Interviewer: Which surface of the target, a bacterial NlpC/P60 domain-containing protein, does this nanobody cover?

The target sequence is: MGIETGANCQNFAYELLRHFGRQVPYFRSSNLWDDTEHTITVDQYQPLDLLLFSPTHNAWGAHVAVHVGNDRAIHLSRRVGLAAVWPLAQFAEYPQYRVLLGGKRALFTNSDRSF

The starting nanobody is: DVQLVESGGGLVQPGGSLRLSCAASGFTFSSAVMGWFRQAPGKEREFIGSISPSGSSTFYAVSEKGRFTISRDNSKNTLYLQMNSLRPEDTAVYYCAAGRDLISLLTSEYWGQGTLVTVSS

Modelled complex:
């Protein structure tokens, strides 16, 4: 089994949102951060918000995770190669994730699919 | 009185296969999103994948879906994880979980007791 690279963290997040009927184009992290057509920027997080983490205040190459409530986010962890649910505070323990730039909330759904 | 009971773990050689089962009771199984997690010694619990209540849709956390397959049989209230081409790195306790939706599943509403899979020569 191969562990995919950092580009896959974004695709994992977008695929998770699609599973819940939310549509976000397959943006690179900086394009996601700059987007105002498909997402809005938020600083009080709800489930399914996309969270961007970076070593700096620059969104280029930022790591993308999905907020799952209770100050936790699921992300494709480069350290273990599988999806992990971390408290938000845990991201700050790593230099590559120490700056939480903010959140992006998808504006559009294709259809509401309840489990 | 929700109960989730994993079984099918054991010792297997690298390259081998195992099928894990999760017997569920105490809730309406066919209405629940079900999923698999694992936790290796000294590591955090990791999400493997989930399956919709009807079984018509699956989501896998990584590109592992060529080796691992999640399925369910609603007539038997049972969730399955088929694991092929096992590697030592797959050694972990495997847990099933249930939730109203994927978010509830990921925030750990209901968990099984776990079944140990050891992949070793």
């Amino acid at each position: 089994m191969g562990i995919e690279t950092g580009a896959n963290c974004q695709n994992f997040a977008y695929e998770l949102l699609r599973h819940f009927g939310r549509q976000v184009p397959y943006f690179r992290s900086s394009n996601l951060w700059d987007d105002t057509e498909h997402t809005i920027t938020v600083d009080q997080y709800q489930p399914l918000d996309l969270l961007l983490f970076s070593p700096t205040h620059n969104a280029w190459g930022a790591h993308v995770a999905v907020h799952v409530g209770n100050d936790r986010a699921i992300h494709l962890s480069r350290r273990v190669g599988l999806a992990a649910v971390w408290p938000l505070a845990q991201f700050a323990e790593y230099p590559q994730y120490r700056v939480l730039l903010g959140g992006k909330r998808a504006l559009f759904t294709n259809s509401d699919r309840s489990f | 009185d929700v109960q989730l009971v994993e079984s099918g773990g054991g010792l297997v050689q690298p390259g081998g296969s195992l099928r894990l089962s999760c017997a569920a009771s105490g809730f309406t199984f066919s209405s629940a999103v079900m999923g698999w997690f694992r936790q290796a010694p000294g590591k955090e619990r990791e999400f493997i994948g989930s399956i919709s209540p009807s079984g018509s849709s699956t989501f896998y956390a990584v590109s592992e879906k060529g080796r691992f397959t999640i399925s369910r049989d609603n007539s038997k209230n049972t969730l399955y994880l088929q694991m092929n081409s096992l590697r030592p790195e797959d050694t972990a306790v495997y847990y099933c979980a249930a939730g109203r939706d994927l978010i509830s599943l990921l925030t750990s509403e209901y968990w099984g007791q776990g079944t140990l899979v050891t992949v070793s020569s």

Designer: It covers a largely hydrophobic patch of helix and strands. With each chain numbered sequentially, the binder's Phe59 and Leu102 lie on the target helix spanning Phe12 to Phe20. Its CDR3 loop and framework cover strand residues including the target's Val68, Ile74, Leu82 and Trp86, while CDR1 and CDR2 meet the target's last residue, Phe115. All structures and outcomes here are computed, not measured, and real binding may differ.

Interviewer: What does D101I do in the binder's CDR3?

Designer: Asp101 only grazes the target's Phe115. Replacing it is predicted to be severely damaging, and the candidate has no reliable binding pose. So faint a contact does not explain this, but the aspartate may support the loop's shape.

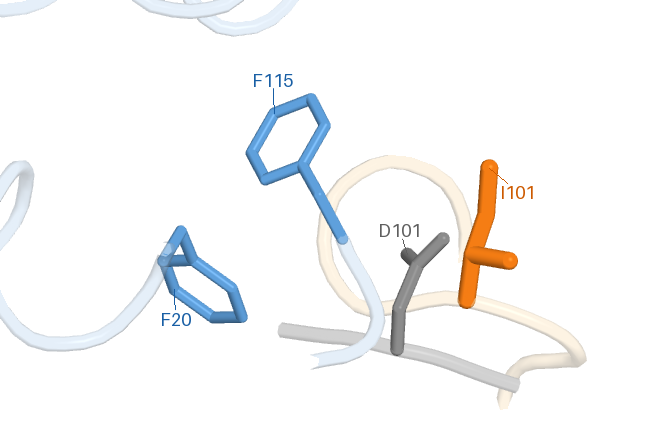
D101I is shown near the target's Phe20 and Phe115, with the old side chain gray, the new one orange and target residues blue. The close-ups each come from a single predicted structure, whose polar contacts are dashed; the text goes by what most predictions agree on, which may be fewer bonds.

Interviewer: What about S104R, in the same loop?

Designer: Ser104 has no lasting contact with the target. The mutation is predicted to be tolerated, without a gain, and is not kept. Arginine finds no partner either, and the binder's Val33, Ser52 and Pro53 lose the target's Phe115, suggesting that those contacts contribute little.

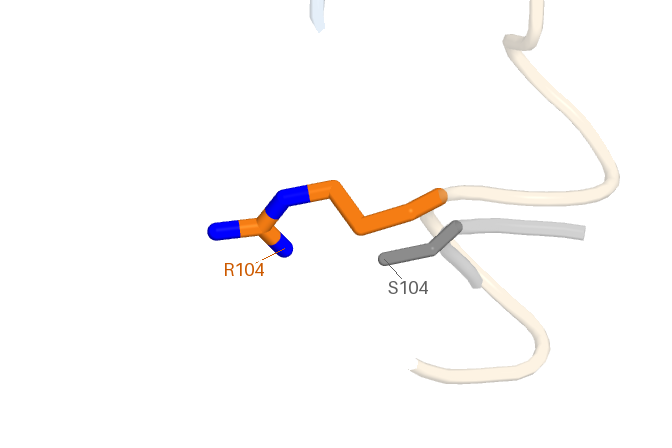
S104R is shown, with no target residue near enough to draw.

Interviewer: How does P53L with T107W fare?

Designer: Pro53 in CDR2 rests on the target's Phe115, and Thr107 in CDR3 on its Val68. This candidate is predicted to bind far worse and cannot be placed with confidence. Tryptophan may be too bulky beside the strand, though either mutation could be responsible.

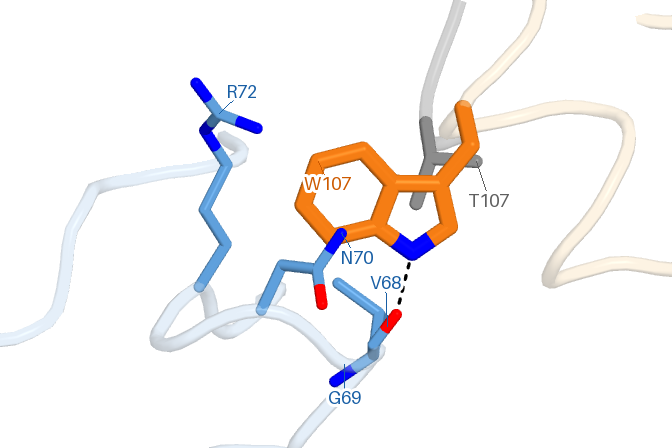
T107W is shown with the target's Val68, Gly69, Asn70 and Arg72.

Interviewer: And F59V together with D101Y?

Designer: Phe59 in CDR2 lies against the target's Phe12, Glu15, Leu16 and His19, while Asp101 brushes its Phe115. Predicted affinity decreases sharply, and no dependable pose emerges. Valine probably covers less of the helix than an aromatic ring does, but losing Asp101 could be enough alone.

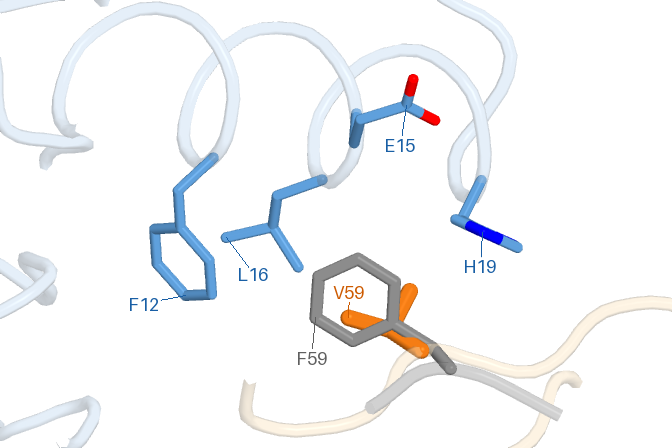
F59V is shown with the target's Phe12, Glu15, Leu16 and His19.

Interviewer: What happens with P53W and R100M?

Designer: Pro53 contacts the target's Phe115, and Arg100 in CDR3 has no stable target partner. Predicted binding is essentially unchanged, so the starting design stays. Trp53 skims the target's Ser114 and Phe115, and Met100 skims Phe115 too, probably too lightly to bury much of their hydrophobic surface.

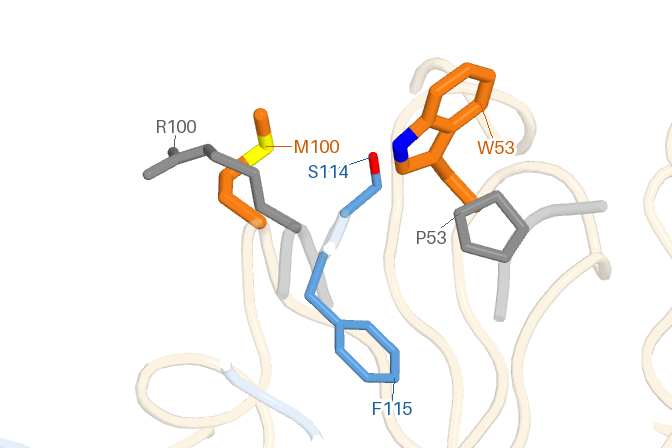
P53W and R100M appear beside the target's Ser114 and Phe115.

Interviewer: What comes of combining V33L and F59M?

Designer: Val33 in CDR1 sits against the target's Phe115, and Phe59 against the helix. The predicted effect is strongly negative, with no convincing pose. Flexible methionine may be a poor substitute for a flat ring, although its effect cannot be separated from that of V33L.

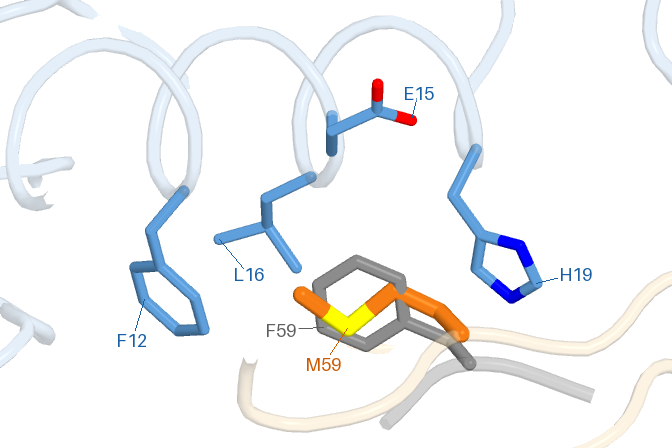
F59M appears with the target's Phe12, Glu15, Leu16 and His19.

Interviewer: How about L102W on its own?

Designer: Leu102 in CDR3 touches the target's His19 and Phe20. Tryptophan is predicted to be tolerated, with no advantage, and is not carried forward. It meets the target's Leu16, Phe20 and Phe115, while the binder's Ile103 gains Phe115 and its Leu106 gains the target's Val68. The binder's Val33, Ser52 and Pro53 all lose Phe115, so gains and losses may cancel.

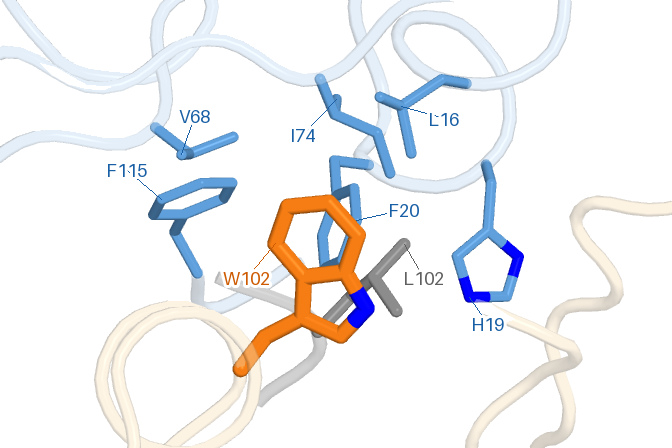
L102W is shown among the target's Leu16, His19, Phe20, Val68, Ile74 and Phe115.

Interviewer: What if F59M comes with S52W?

Designer: Ser52 in CDR2 lies against the target's Phe115, and Phe59 covers the helix. The pair is predicted to impair binding greatly, leaving no trustworthy pose. Loss of the ring is again a plausible cause, as is crowding by tryptophan.

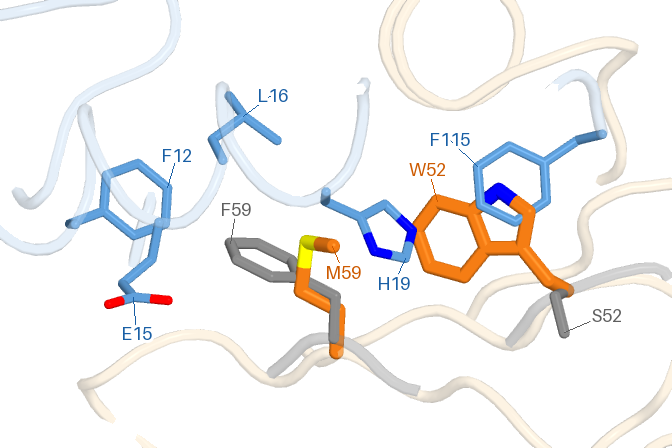
F59M and S52W are overlaid on the earlier design's pose, with the target's Phe12, Glu15, Leu16, His19 and Phe115.

Interviewer: And D101V alone?

Designer: Asp101 has just its glancing contact with the target's Phe115. The candidate is predicted to bind much worse and has no reliable placement. Valine and isoleucine now agree as single mutations, which suggests that CDR3 needs this small, charged residue or dislikes a branched hydrophobic one here.

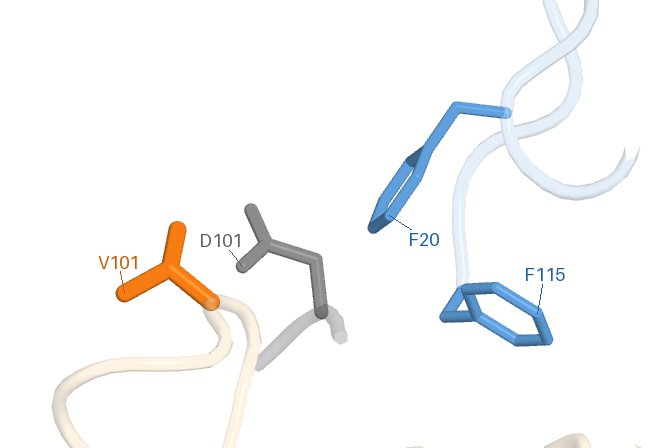
D101V is overlaid on the earlier design's pose, near the target's Phe20 and Phe115.

Interviewer: What does S50P do?

Designer: Ser50, at the start of CDR2, makes no persistent target contact. Predicted affinity decreases, and the pose becomes uncertain. Proline restricts the backbone and removes a hydrogen bond donor, so it may disturb the nanobody's own structure.

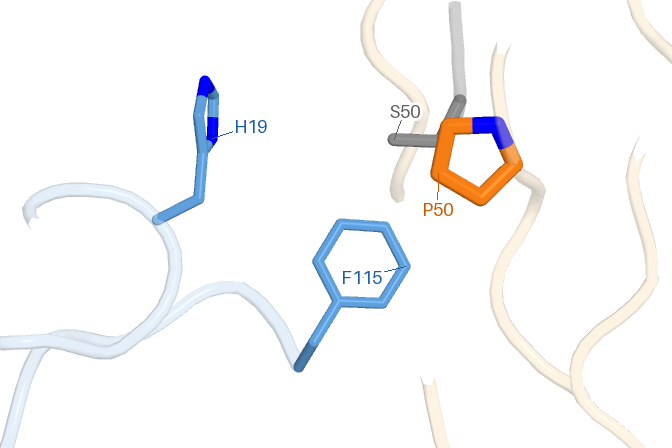
S50P appears with the target's His19 and Phe115.

Interviewer: How do S57I and F59I fare together?

Designer: Ser57 in CDR2 lightly touches the target's His19, on the helix that Phe59 covers. The combination is predicted to be very damaging, with no credible pose. Every candidate lacking Phe59 shares this outcome, which points to the ring, though none changes it alone.

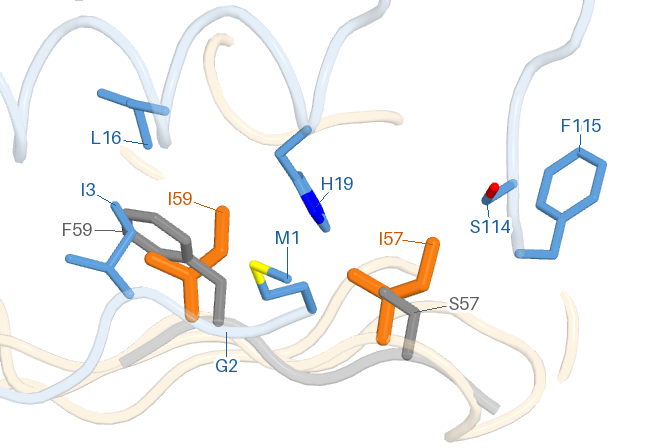
F59I and S57I are shown with target residues including Leu16, His19 and Phe115.

Interviewer: What about S52N with T107L?

Designer: Ser52 meets the target's Phe115, and Thr107 its Val68. This candidate is predicted to bind better and becomes the best design so far. Asn52 keeps the Phe115 contact, though the binder's Pro53 loses it, and Leu107 reaches the target's Arg72 as well as Val68. Leucine's longer nonpolar side chain may cover the strands more fully, but neither mutation is isolated.

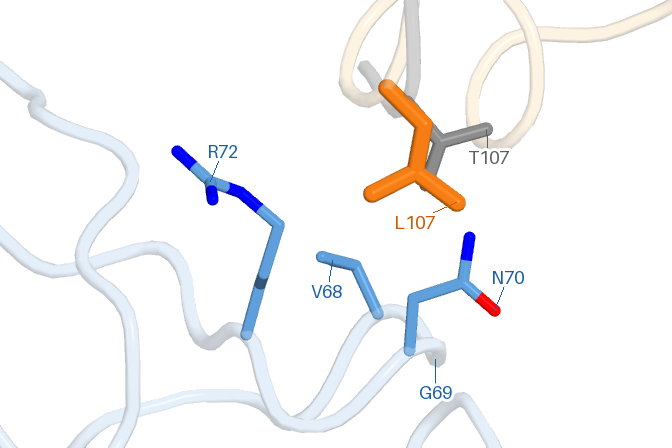
T107L is shown with the target's Val68, Gly69, Asn70 and Arg72.

Interviewer: On that background, what do S57R and G99A do?

Designer: Ser57 grazes the target's His19 and Phe115, while Gly99 in CDR3 has no regular target contact. The predicted effect is positive, and both join the best design so far. Arg57 hydrogen bonds to His19, including its backbone, and leans on Phe115. That may outweigh the nearby positive charge of the target's Arg113, and the binder's Val62 losing the target's Phe12 and Leu76. Ala99 makes no steady contact but could help by stiffening the loop.

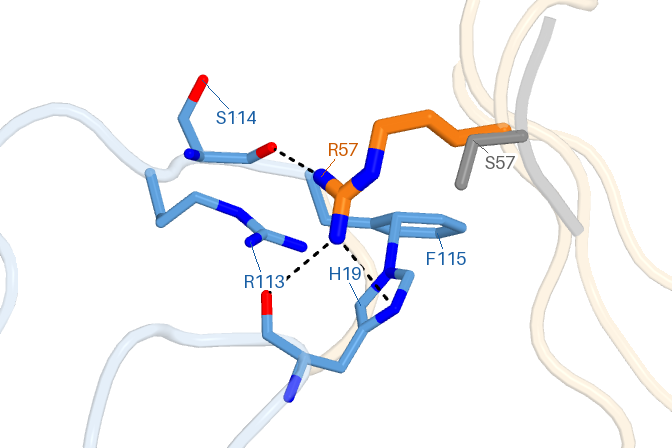
S57R appears with the target's His19, Arg113, Ser114 and Phe115.

Interviewer: What follows from S50R and N52D?

Designer: Ser50 now brushes the target's Phe115, and Asn52 rests against it. Predicted affinity decreases steeply relative to the best design so far, and no confident arrangement remains. Two new charges beside a hydrophobic ring may be costly, or arginine may simply lack room.

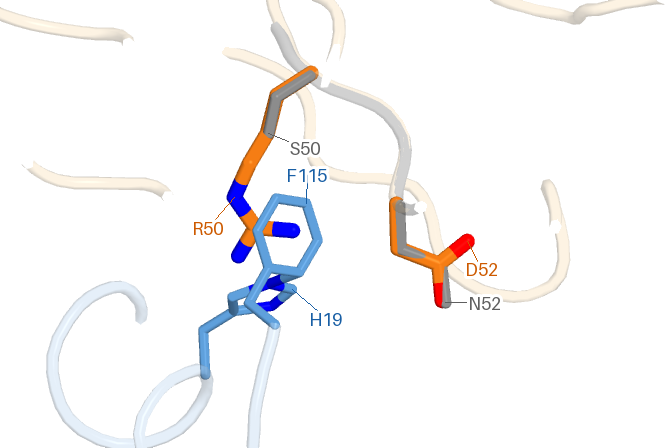
S50R and N52D are overlaid on the earlier design's pose, beside the target's His19 and Phe115.

Interviewer: And I51F with R57N?

Designer: Ile51 in CDR2 has no consistent target contact, whereas Arg57 bonds to the target's His19 and touches its Phe115. The pair is predicted to impair binding. Neither new residue engages the target, although the binder's Glu44 gains a hydrogen bond to the target's Gln90. Asparagine is probably too short to reach His19, and Phe51 might also strain the binder's fold.

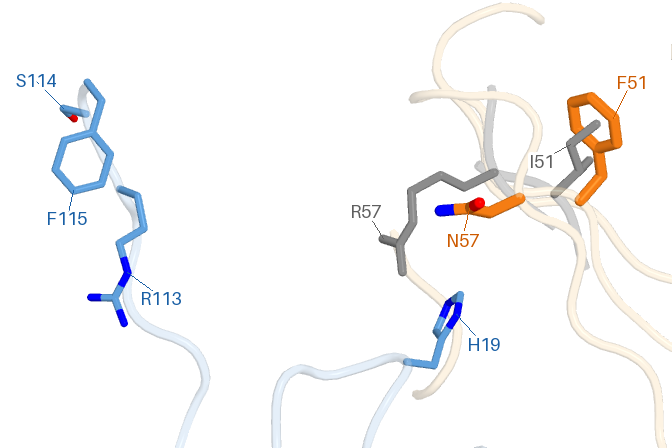
R57N and I51F are shown with the target's His19, Arg113, Ser114 and Phe115.

Interviewer: How does V33I with T58N turn out?

Designer: Val33 contacts the target's Phe115, and Thr58 in CDR2 just reaches its His19. The candidate is predicted to bind worse. Both positions lose their contacts, while the binder's Leu102 picks up His19. The loops may shift a little, but these contacts do not clearly explain the result.

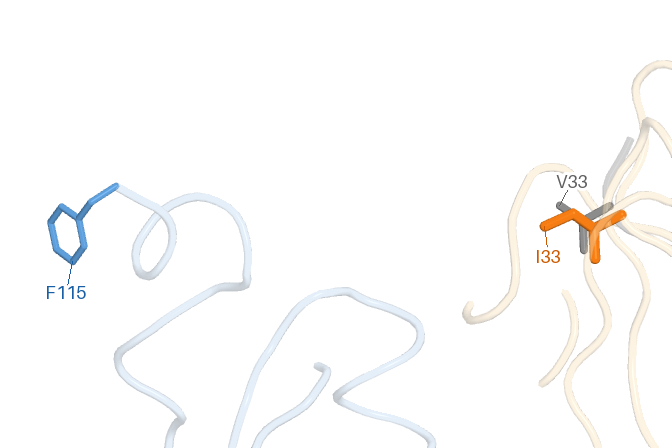
V33I appears beside the target's Phe115.

Interviewer: What does I103L do?

Designer: Ile103 in CDR3 lies between the target's Phe20 and Val68. The mutation is predicted to be advantageous and is kept. Leu103 holds both contacts and adds the target's Leu48, while the binder's Leu107 gains the target's Gly69. Leucine is the same size as isoleucine but branches farther from the backbone, which probably fits better where helix meets strands.

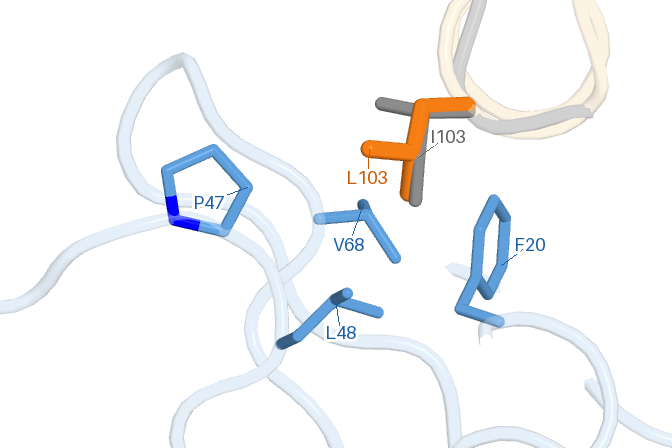
I103L is shown with the target's Phe20, Pro47, Leu48 and Val68.

Interviewer: Which design is best overall?

Designer: It carries S52N, S57R, G99A, I103L and T107L. It is predicted to bind far better than the starting nanobody, with moderate confidence in the modelled interface.

Its sequence is: DVQLVESGGGLVQPGGSLRLSCAASGFTFSSAVMGWFRQAPGKEREFIGSINPSGSRTFYAVSEKGRFTISRDNSKNTLYLQMNSLRPEDTAVYYCAAARDLLSLLLSEYWGQGTLVTVSS

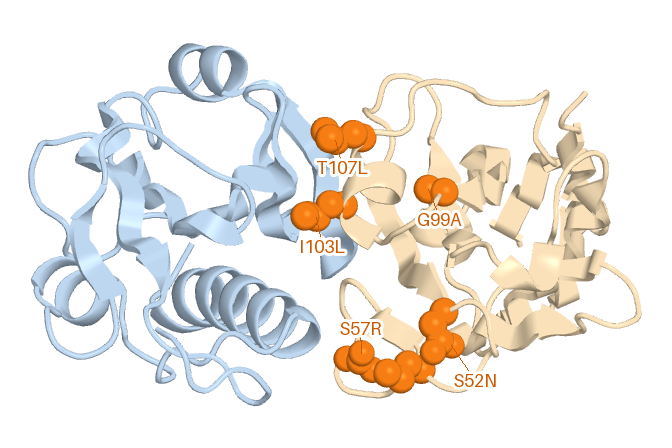
The whole final complex shows the target in pale blue, the binder in pale orange and the side chains that differ from the start as orange spheres.

Interviewer: So what does this target want from a binder?

Designer: The predictions favor well-fitted hydrophobic side chains across the helix and strands. On the helix, that means the binder's aromatic Phe59, a leucine or tryptophan at 102, and a long hydrogen bond donor such as Arg57 to reach the target's His19. Toward the strands, they favor leucines at binder positions 103, 106 and 107, covering the target's Leu48, Val68, Arg72 and Ile74. Of the retained mutations, only I103L has a predicted benefit shown on its own.

The framework carries part of the modelled interface too. Its Phe47 rests on the target's Ile74 and forms a backbone hydrogen bond with the target's Ala83, and its Glu44 bonds to the target's Trp86 and Gln90. The binder's Arg38, Glu46, Ile48, Ala61 and Val62 surround the target's Leu82.

The predictions argue against replacing the binder's Asp101 with a hydrophobic residue or putting proline at 50. Less certainly, because the mutations come in pairs, they disfavor losing the ring at 59, tryptophan at 107, and new charges at 50 and 52. Extra hydrophobic bulk around the target's Phe115 brings no predicted gain.